Minibinder design against UDP-N-acetylglucosamine acyltransferase

The target was a UDP-N-acetylglucosamine acyltransferase from Pseudomonadota, possibly a single domain of it.

Target sequence: MVVFQDDATKKVNLSVKILKLDVPSAGVSFTTNTTARYEILDRKTGDLIFSQDVASSGTTPADFAFLGMARMRESINRAVQNNITQFLQALETVDVQKPMFPAKVGVVK

The site combined an exposed strand edge from Val12 to Ile18, a hydrophobic helical face bearing Met69, Met72, Ile76, Val80 and Ile84, and a loop around Ser25. The 78-residue binder met these with its first strand, first helix and N-terminal loop, respectively.

Starting binder: QEFFFFEEEEFEEEFEIEFLVALVKELNERLGSGWDIEIEVVGTSRGSLRRYRFTLKEAQALSKDPAAFRKFLEELLQ

Modelled complex:
């Protein structure tokens, strides 16, 4: 999936706002929850190309590692990776050369 | 049960930096080099907003050295 191109490349701004970070302070298995807002704007026009809030979690089971700090840190890593993966999956469905609004206004059945 | 003690402000900045390192890595791997993307990440902290602004090209040059990239991001906050 090509969202961005390097020939006559459309310039964009990617904005990420970290809206929530909920990290456990205690436990045997750990789950971290995070929510980030991703927006992509055309740099020249300011047109909104992509906008989505992505919520993710990362869970580390009790038997992942002996030390609780290691389990907690892994839960954070999993939440971050899941968040970015969901963002990029959603981004793969977007054609950055095409407006977010549908072109159906000009289509005649 | 295990209990952990964290410095909240330091932890939030650390999380933001790790998020950015992972984001740049995934963008570089999925989208390749030569893209002109300006990235802005806004983190929350008590009493201030942290704003990281850089281009993917700048980050790509530093991405092979995580310590250098971390230092670059920390300097943006100043």

Nothing was measured experimentally; all structures and binding effects are computational predictions.

Trial 1 made E18I/F19G/E26D in the binder's first helix. Glu18 had grazed the target's Asn77, Phe19 had nestled among its Val16, Ala36, Tyr38, Val80 and Ile84, and Glu26 had touched its Ile84. The set was expected to reduce affinity greatly, and no reliable pose emerged. Glycine removes the ring and destabilizes helices, making F19G a plausible but unisolated cause.

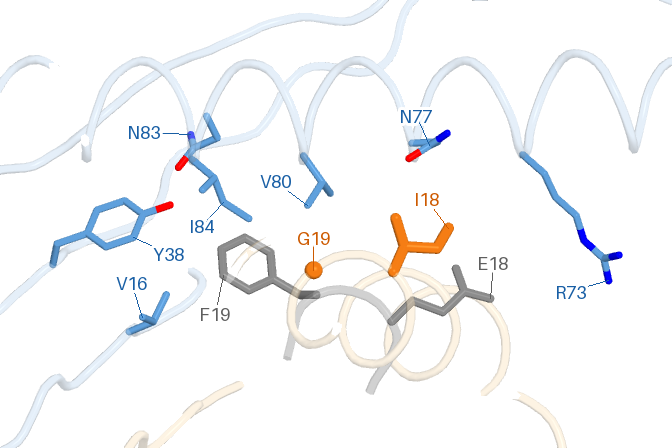
F19G and E18I near the target's Val16, Asn77, Val80 and Ile84, with old side chains gray, new ones orange and target residues blue. These views use one predicted model apiece and draw its polar contacts as dashes; the description keeps to bonds found in a majority of the models.

Trial 2, F3L/F6H, replaced loop rings that lay against the target's Ala26 (Phe3) and its Met69 and Met72 (Phe6). Predicted affinity was essentially unchanged. Neither new residue held a steady contact and binder Glu2 lost its polar bonds, but binder Phe5 reached the target's Met69, perhaps compensating.

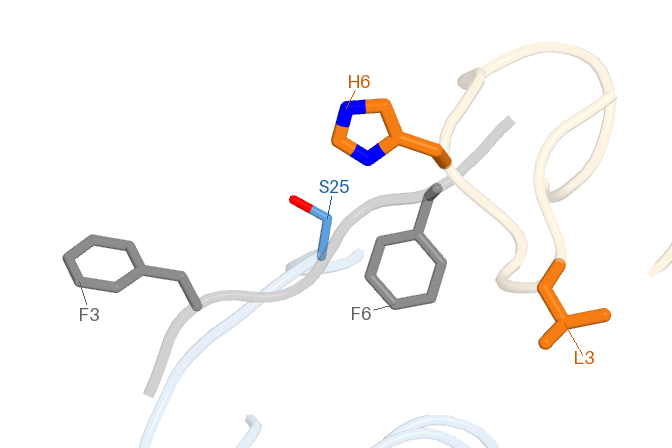
F3L and F6H near the target's Ser25, with the old binder laid onto the new pose.

Trial 3 combined F6Y/E18I/L27Y. Phe6 had covered the two target methionines, while Glu18 only brushed the target's Asn77 and Leu27 its Leu14 and Leu88. This was computed to be highly unfavorable. Without a dependable pose, contacts offered no explanation, though E18I had now appeared in both such cases.

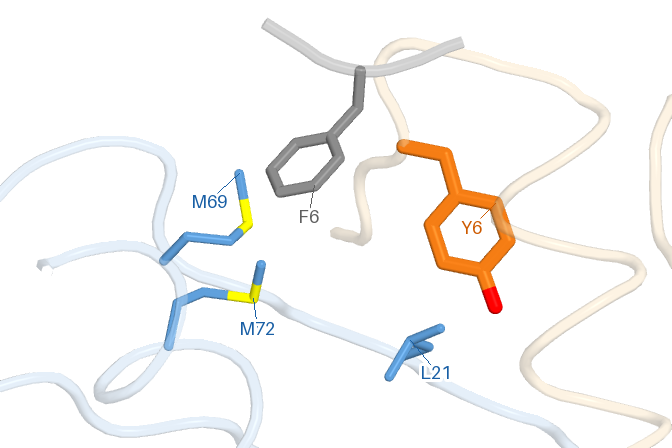
F6Y near the target's Leu21, Met69 and Met72, with the variant laid onto the earlier pose.

In trial 4, E18K/L23I/E38H changed Glu18 again, along with Leu23, which contacted the target's Ile84 and Phe87, and Glu38, whose backbone paired with its Val12 and Leu14. The variant was expected to reduce affinity. Lys18 hydrogen-bonded to the target's Asn77 and His38 kept the pairing, but Ile23 traded target Phe87 for Val16, and binder Phe19 lost target Tyr38. Disturbed hydrophobic packing may have outweighed the new bond.

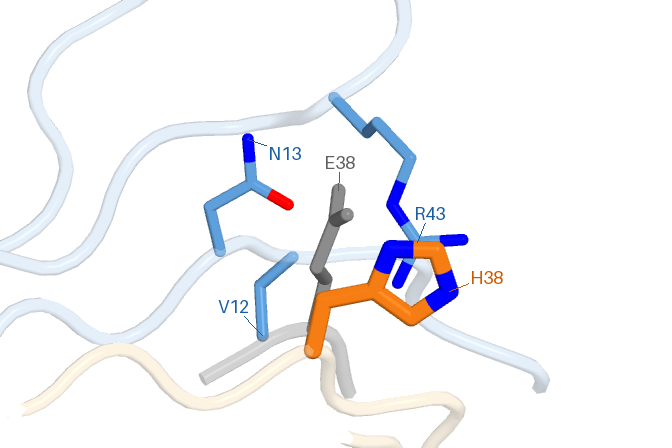
E38H beside the target's Val12, Asn13 and Arg43.

Trial 5 put D36Q/I39W into the binder's strand. Asp36 had touched the target's Lys11, paired with its Val12 and formed a salt bridge with its Arg43; Ile39 had skimmed its Leu14. The pair was computed to be strongly unfavorable. The pose shifted, and neither new residue engaged the target steadily. Either the lost charge or the bulky tryptophan could have unseated the strand.

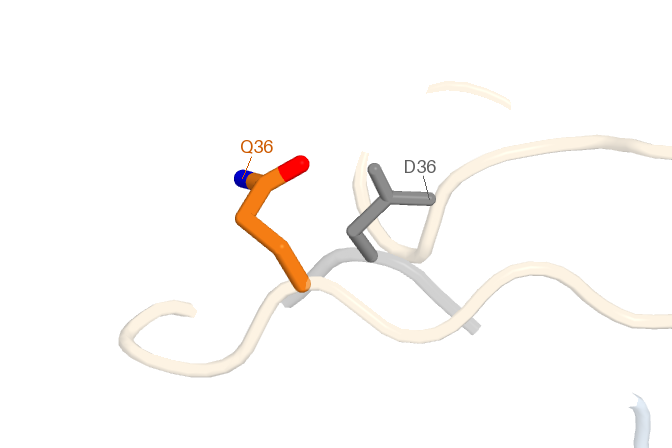
D36Q, with the old binder laid onto the new pose and no target residue close enough to draw.

Trial 6, E16W/D36Y/E40M, altered Asp36 together with Glu16, which touched the target's Ile18, and Glu40, which paired with its Leu14 and Val16. It was expected to reduce affinity sharply. Trp16 added the target's Leu21, but the strand slipped two residues: Tyr36 now paired with target Leu14, and Met40 with Val16 and Ile18. Both Asp36 replacements thus accompanied shifted poses, suggesting that its salt bridge helped set the register.

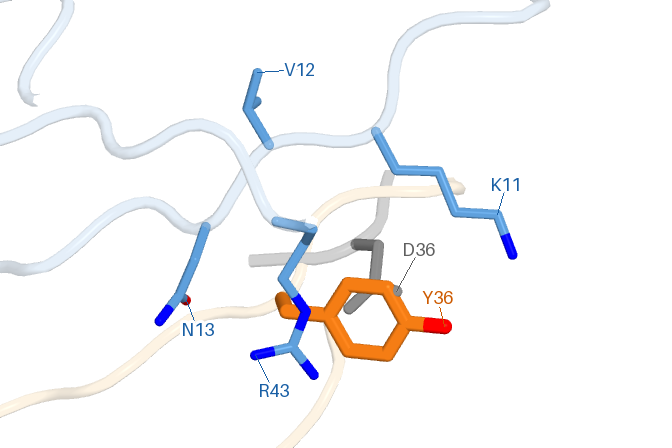
D36Y near the target's Lys11, Val12, Asn13 and Arg43, with the old binder laid onto the new pose.

Trial 7 introduced L31Y/W35R/I37M. Of the old residues, only Ile37 had a steady partner, the target's Val12. The combination was computed to be unfavorable. Tyr31 hydrogen-bonded to the target's Asp95, Tyr31 and Met37 reached its Phe101, and Arg35 grazed its Gln5. These peripheral gains apparently did not repay losing that Val12 contact and several N-terminal loop contacts.

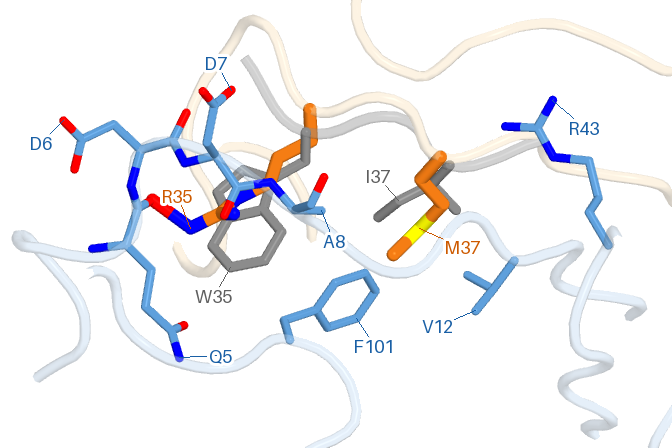
W35R and I37M near the target's Gln5, Val12, Arg43 and Phe101.

Trial 8, G34N/G43S, replaced two glycines at opposite ends of the binder's strand, neither in steady contact with the target. The pair was expected to enhance affinity and became the running best. Asn34 formed a backbone hydrogen bond with the target's Lys10, and Ser43 met its Ile18. Less flexible residues probably secured a longer strand pairing, although binder Glu2 and Phe4 lost backbone bonds to the target loop.

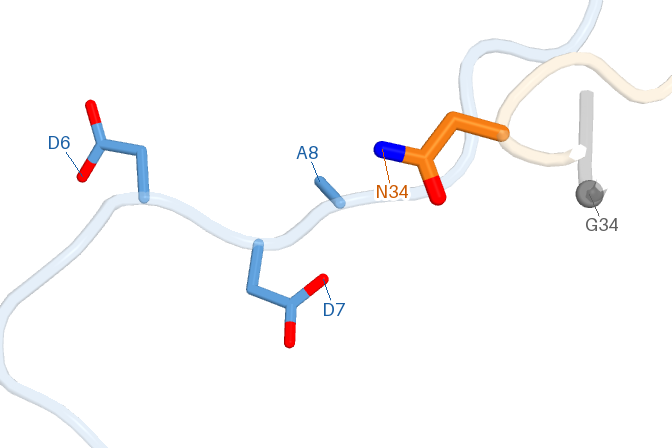
G34N near the target's Asp6, Asp7 and Ala8.

In trial 9, F4H/I39V changed two lightly engaged residues: Phe4 now only skirted the target's Ser25 to Gly27, and Ile39 its Leu14. The outcome was computed to be unfavorable. His4 and Val39 remained marginal, so the contacts did not explain the decline.

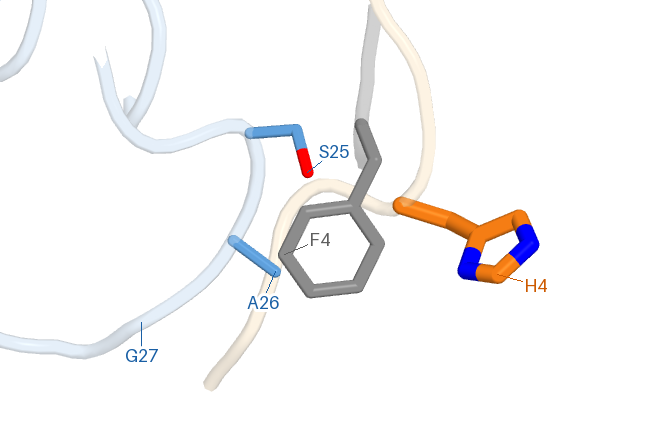
F4H beside the target's Ser25, Ala26 and Gly27.

Trial 10 made Q1M/E2Y/F19M. Gln1 had brushed the target's Phe66, Glu2 had hydrogen-bonded to its Gly68 backbone, and Phe19 had sat among its Val16, Tyr38, Val80 and Ile84. These mutations were expected to reduce affinity. The first two positions disengaged, and in a shifted pose Met19 contacted the target's Ile18, Leu21 and Val80. As with glycine, losing the rigid ring may have left the helix poorly anchored.

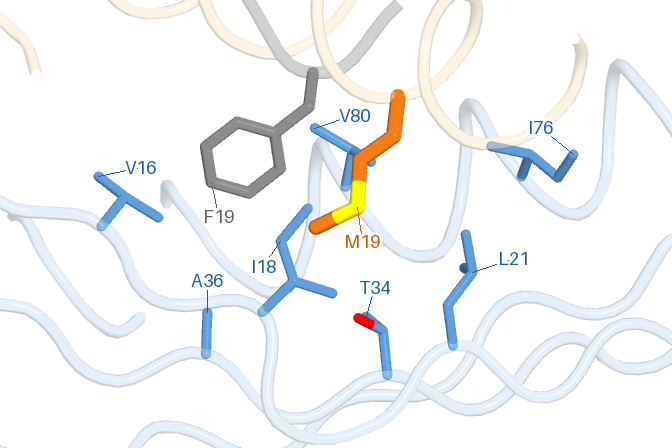
F19M among the target's Val16, Ile18, Leu21 and Val80.

Trial 11, Q1I/I37M/E40Y, revisited Gln1 by the target's Phe66, Ile37 on its Val12, and Glu40, paired with its Leu14 and Val16. The set was computed to be unfavorable. Ile1 found no partner, while Met37 added target Leu14 and Tyr40 added Asn13. However, binder Phe11 left both target methionines and Phe15 left target Thr34, so looser helix packing may have been the cost.

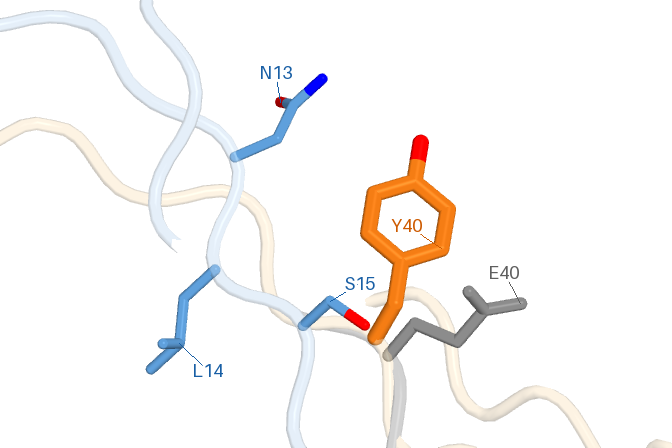
E40Y beside the target's Asn13, Leu14 and Ser15.

For trial 12, Q1G/L31A/G32P changed Gln1, still grazing the target's Phe66, and two residues without steady contacts in the loop after the first helix. The variant was expected to enhance affinity and became the running best. Gly1 made a backbone hydrogen bond with the target's Ala62, and Pro32 lightly touched its Asp95. Binder Leu23 and Leu27 settled against target Leu14, and Glu26 hydrogen-bonded to target Gln81. A stiffer connecting loop may have seated the helix better.

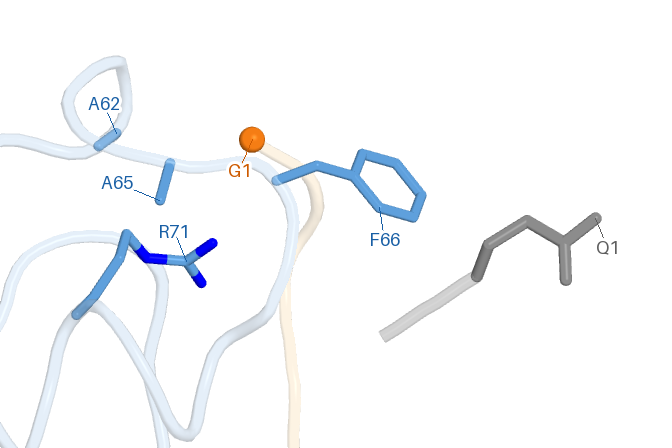
Q1G near the target's Ala62, Phe66 and Arg71, with the old binder laid onto the new pose.

Trial 13 combined E12Y/E18V/E38N/T44E. Glu12 had only grazed the target's Leu21, Glu18 its Asn77 and Val80, and Thr44 its Ile18. Glu38 had paired with the target strand and by now formed a salt bridge with its Arg43. Computed to be favorable, this became the running best. Tyr12 rested on target Leu21, and Val18 fitted against Ile76, Asn77 and Val80. Asn38 kept the backbone bonds without the salt bridge, and Glu44 made no steady contact. Added nonpolar packing probably helped, but the earlier E18I variants caution against crediting hydrophobicity at position 18 alone.

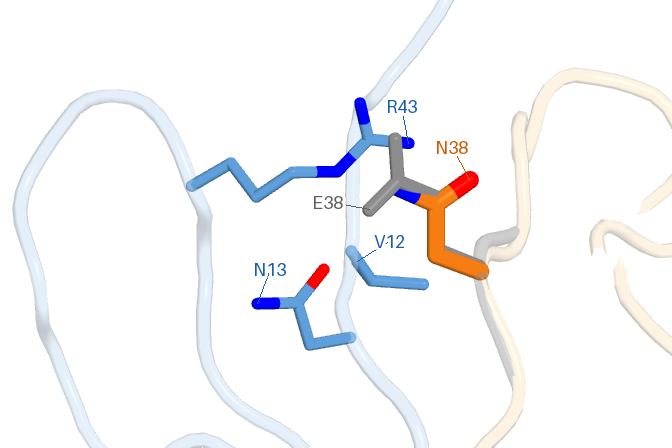
E38N beside the target's Val12, Asn13 and Arg43.

In trial 14, N28V/S33E/W35Y changed two residues lacking steady contacts, plus Trp35, which had come to lie among the target's Lys10, Val12, Ile40 and Leu91. The set was expected to reduce affinity. Val28 and Glu33 stayed unengaged, while Tyr35 touched only the target's Lys10 and Met100. The smaller, more polar ring probably served that hydrophobic pocket less well.

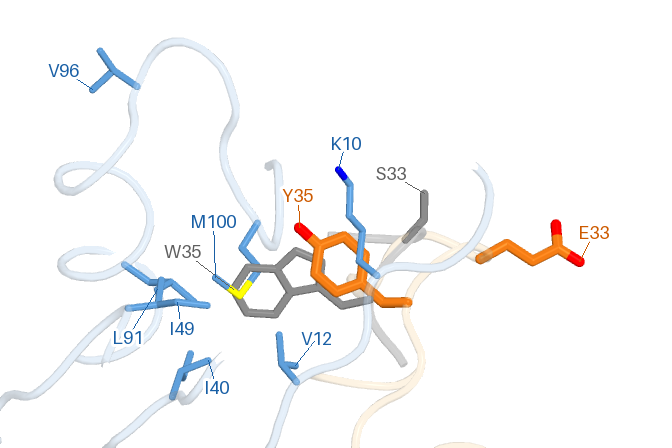
W35Y and S33E near the target's Lys10, Val12, Ile40, Leu91 and Met100.

Trial 15, E7S/L49T, altered a loop residue and a second-strand residue, neither steadily touching the target. It was computed to be about neutral and was not kept. Both positions remained out of contact, and small gains elsewhere made no evident difference.

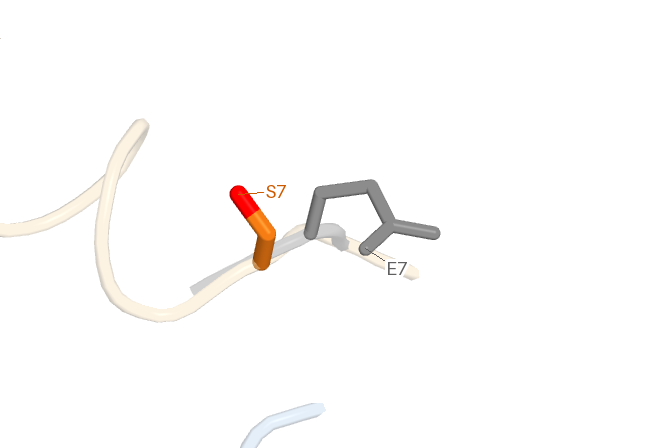
E7S, with no target residue close enough to draw.

Trial 16 made F11A/V42I/Q60R. Phe11 had spanned the target's Val23, Met69, Met72 and Ile76, Val42 had paired with its Val16 and Ile18, and Gln60 had no steady partner. Expected affinity hardly moved, and the running best stood. Ala11 retained only target Val23, Ile42 kept its pairing and added target Lys17, and Arg60 stayed unengaged. Either the ring mattered less than its contacts suggested or the other mutations offset its loss.

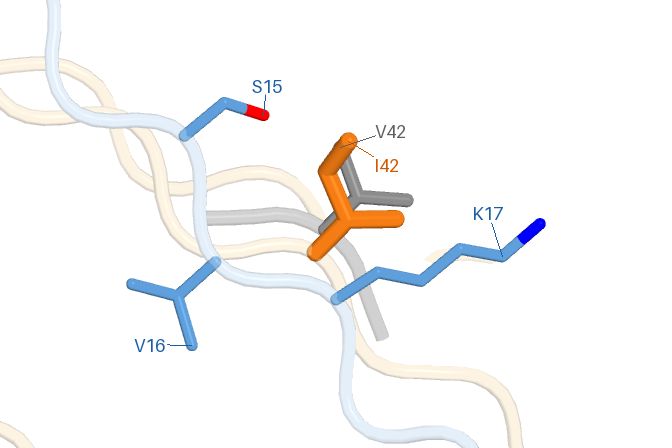
V42I beside the target's Ser15, Val16 and Lys17.

The best design overall came from trial 13 and carried Q1G/E12Y/E18V/L31A/G32P/G34N/E38N/G43S/T44E. It had a confidently modelled interface and was expected to enhance affinity greatly over the start.

Final binder: GEFFFFEEEEFYEEFEIVFLVALVKELNERAPSNWDINIEVVSESRGSLRRYRFTLKEAQALSKDPAAFRKFLEELLQ

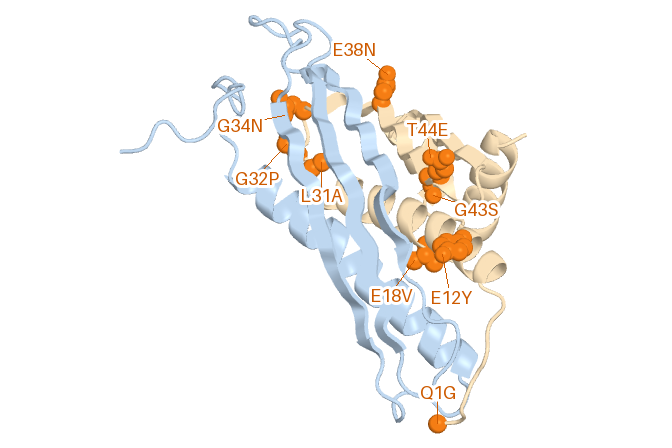
The final complex, with the target pale blue, the binder pale orange and side chains that differ from the start as orange spheres.

The predictions favored a binder strand paired in register with the target from Lys10 to Ile18, though no mutation was tested alone. That meant non-glycine residues at binder positions 34 and 43, tryptophan at 35 for the pocket by target Ile40 and Leu91, and aspartate at 36 for target Arg43. Binder positions 38, 40 and 42 contributed mainly through their backbones.

On the binder's helix, the favored arrangement put Phe15 and Phe19 into the hydrophobic groove around target Ile18 and Val80, with Tyr12 on target Leu21, a compact Val18 by target Ile76, and Leu23 and Leu27 on target Leu14. Glycine at the N-terminus and Ala31 and Pro32 after the helix accompanied a predicted gain, while changes at binder positions 3, 6 and 11 could be tolerated. The predictions argued against variants that replaced Phe19, Trp35 or Asp36, carried E18I or I37M, or gained peripheral contacts at the expense of central packing.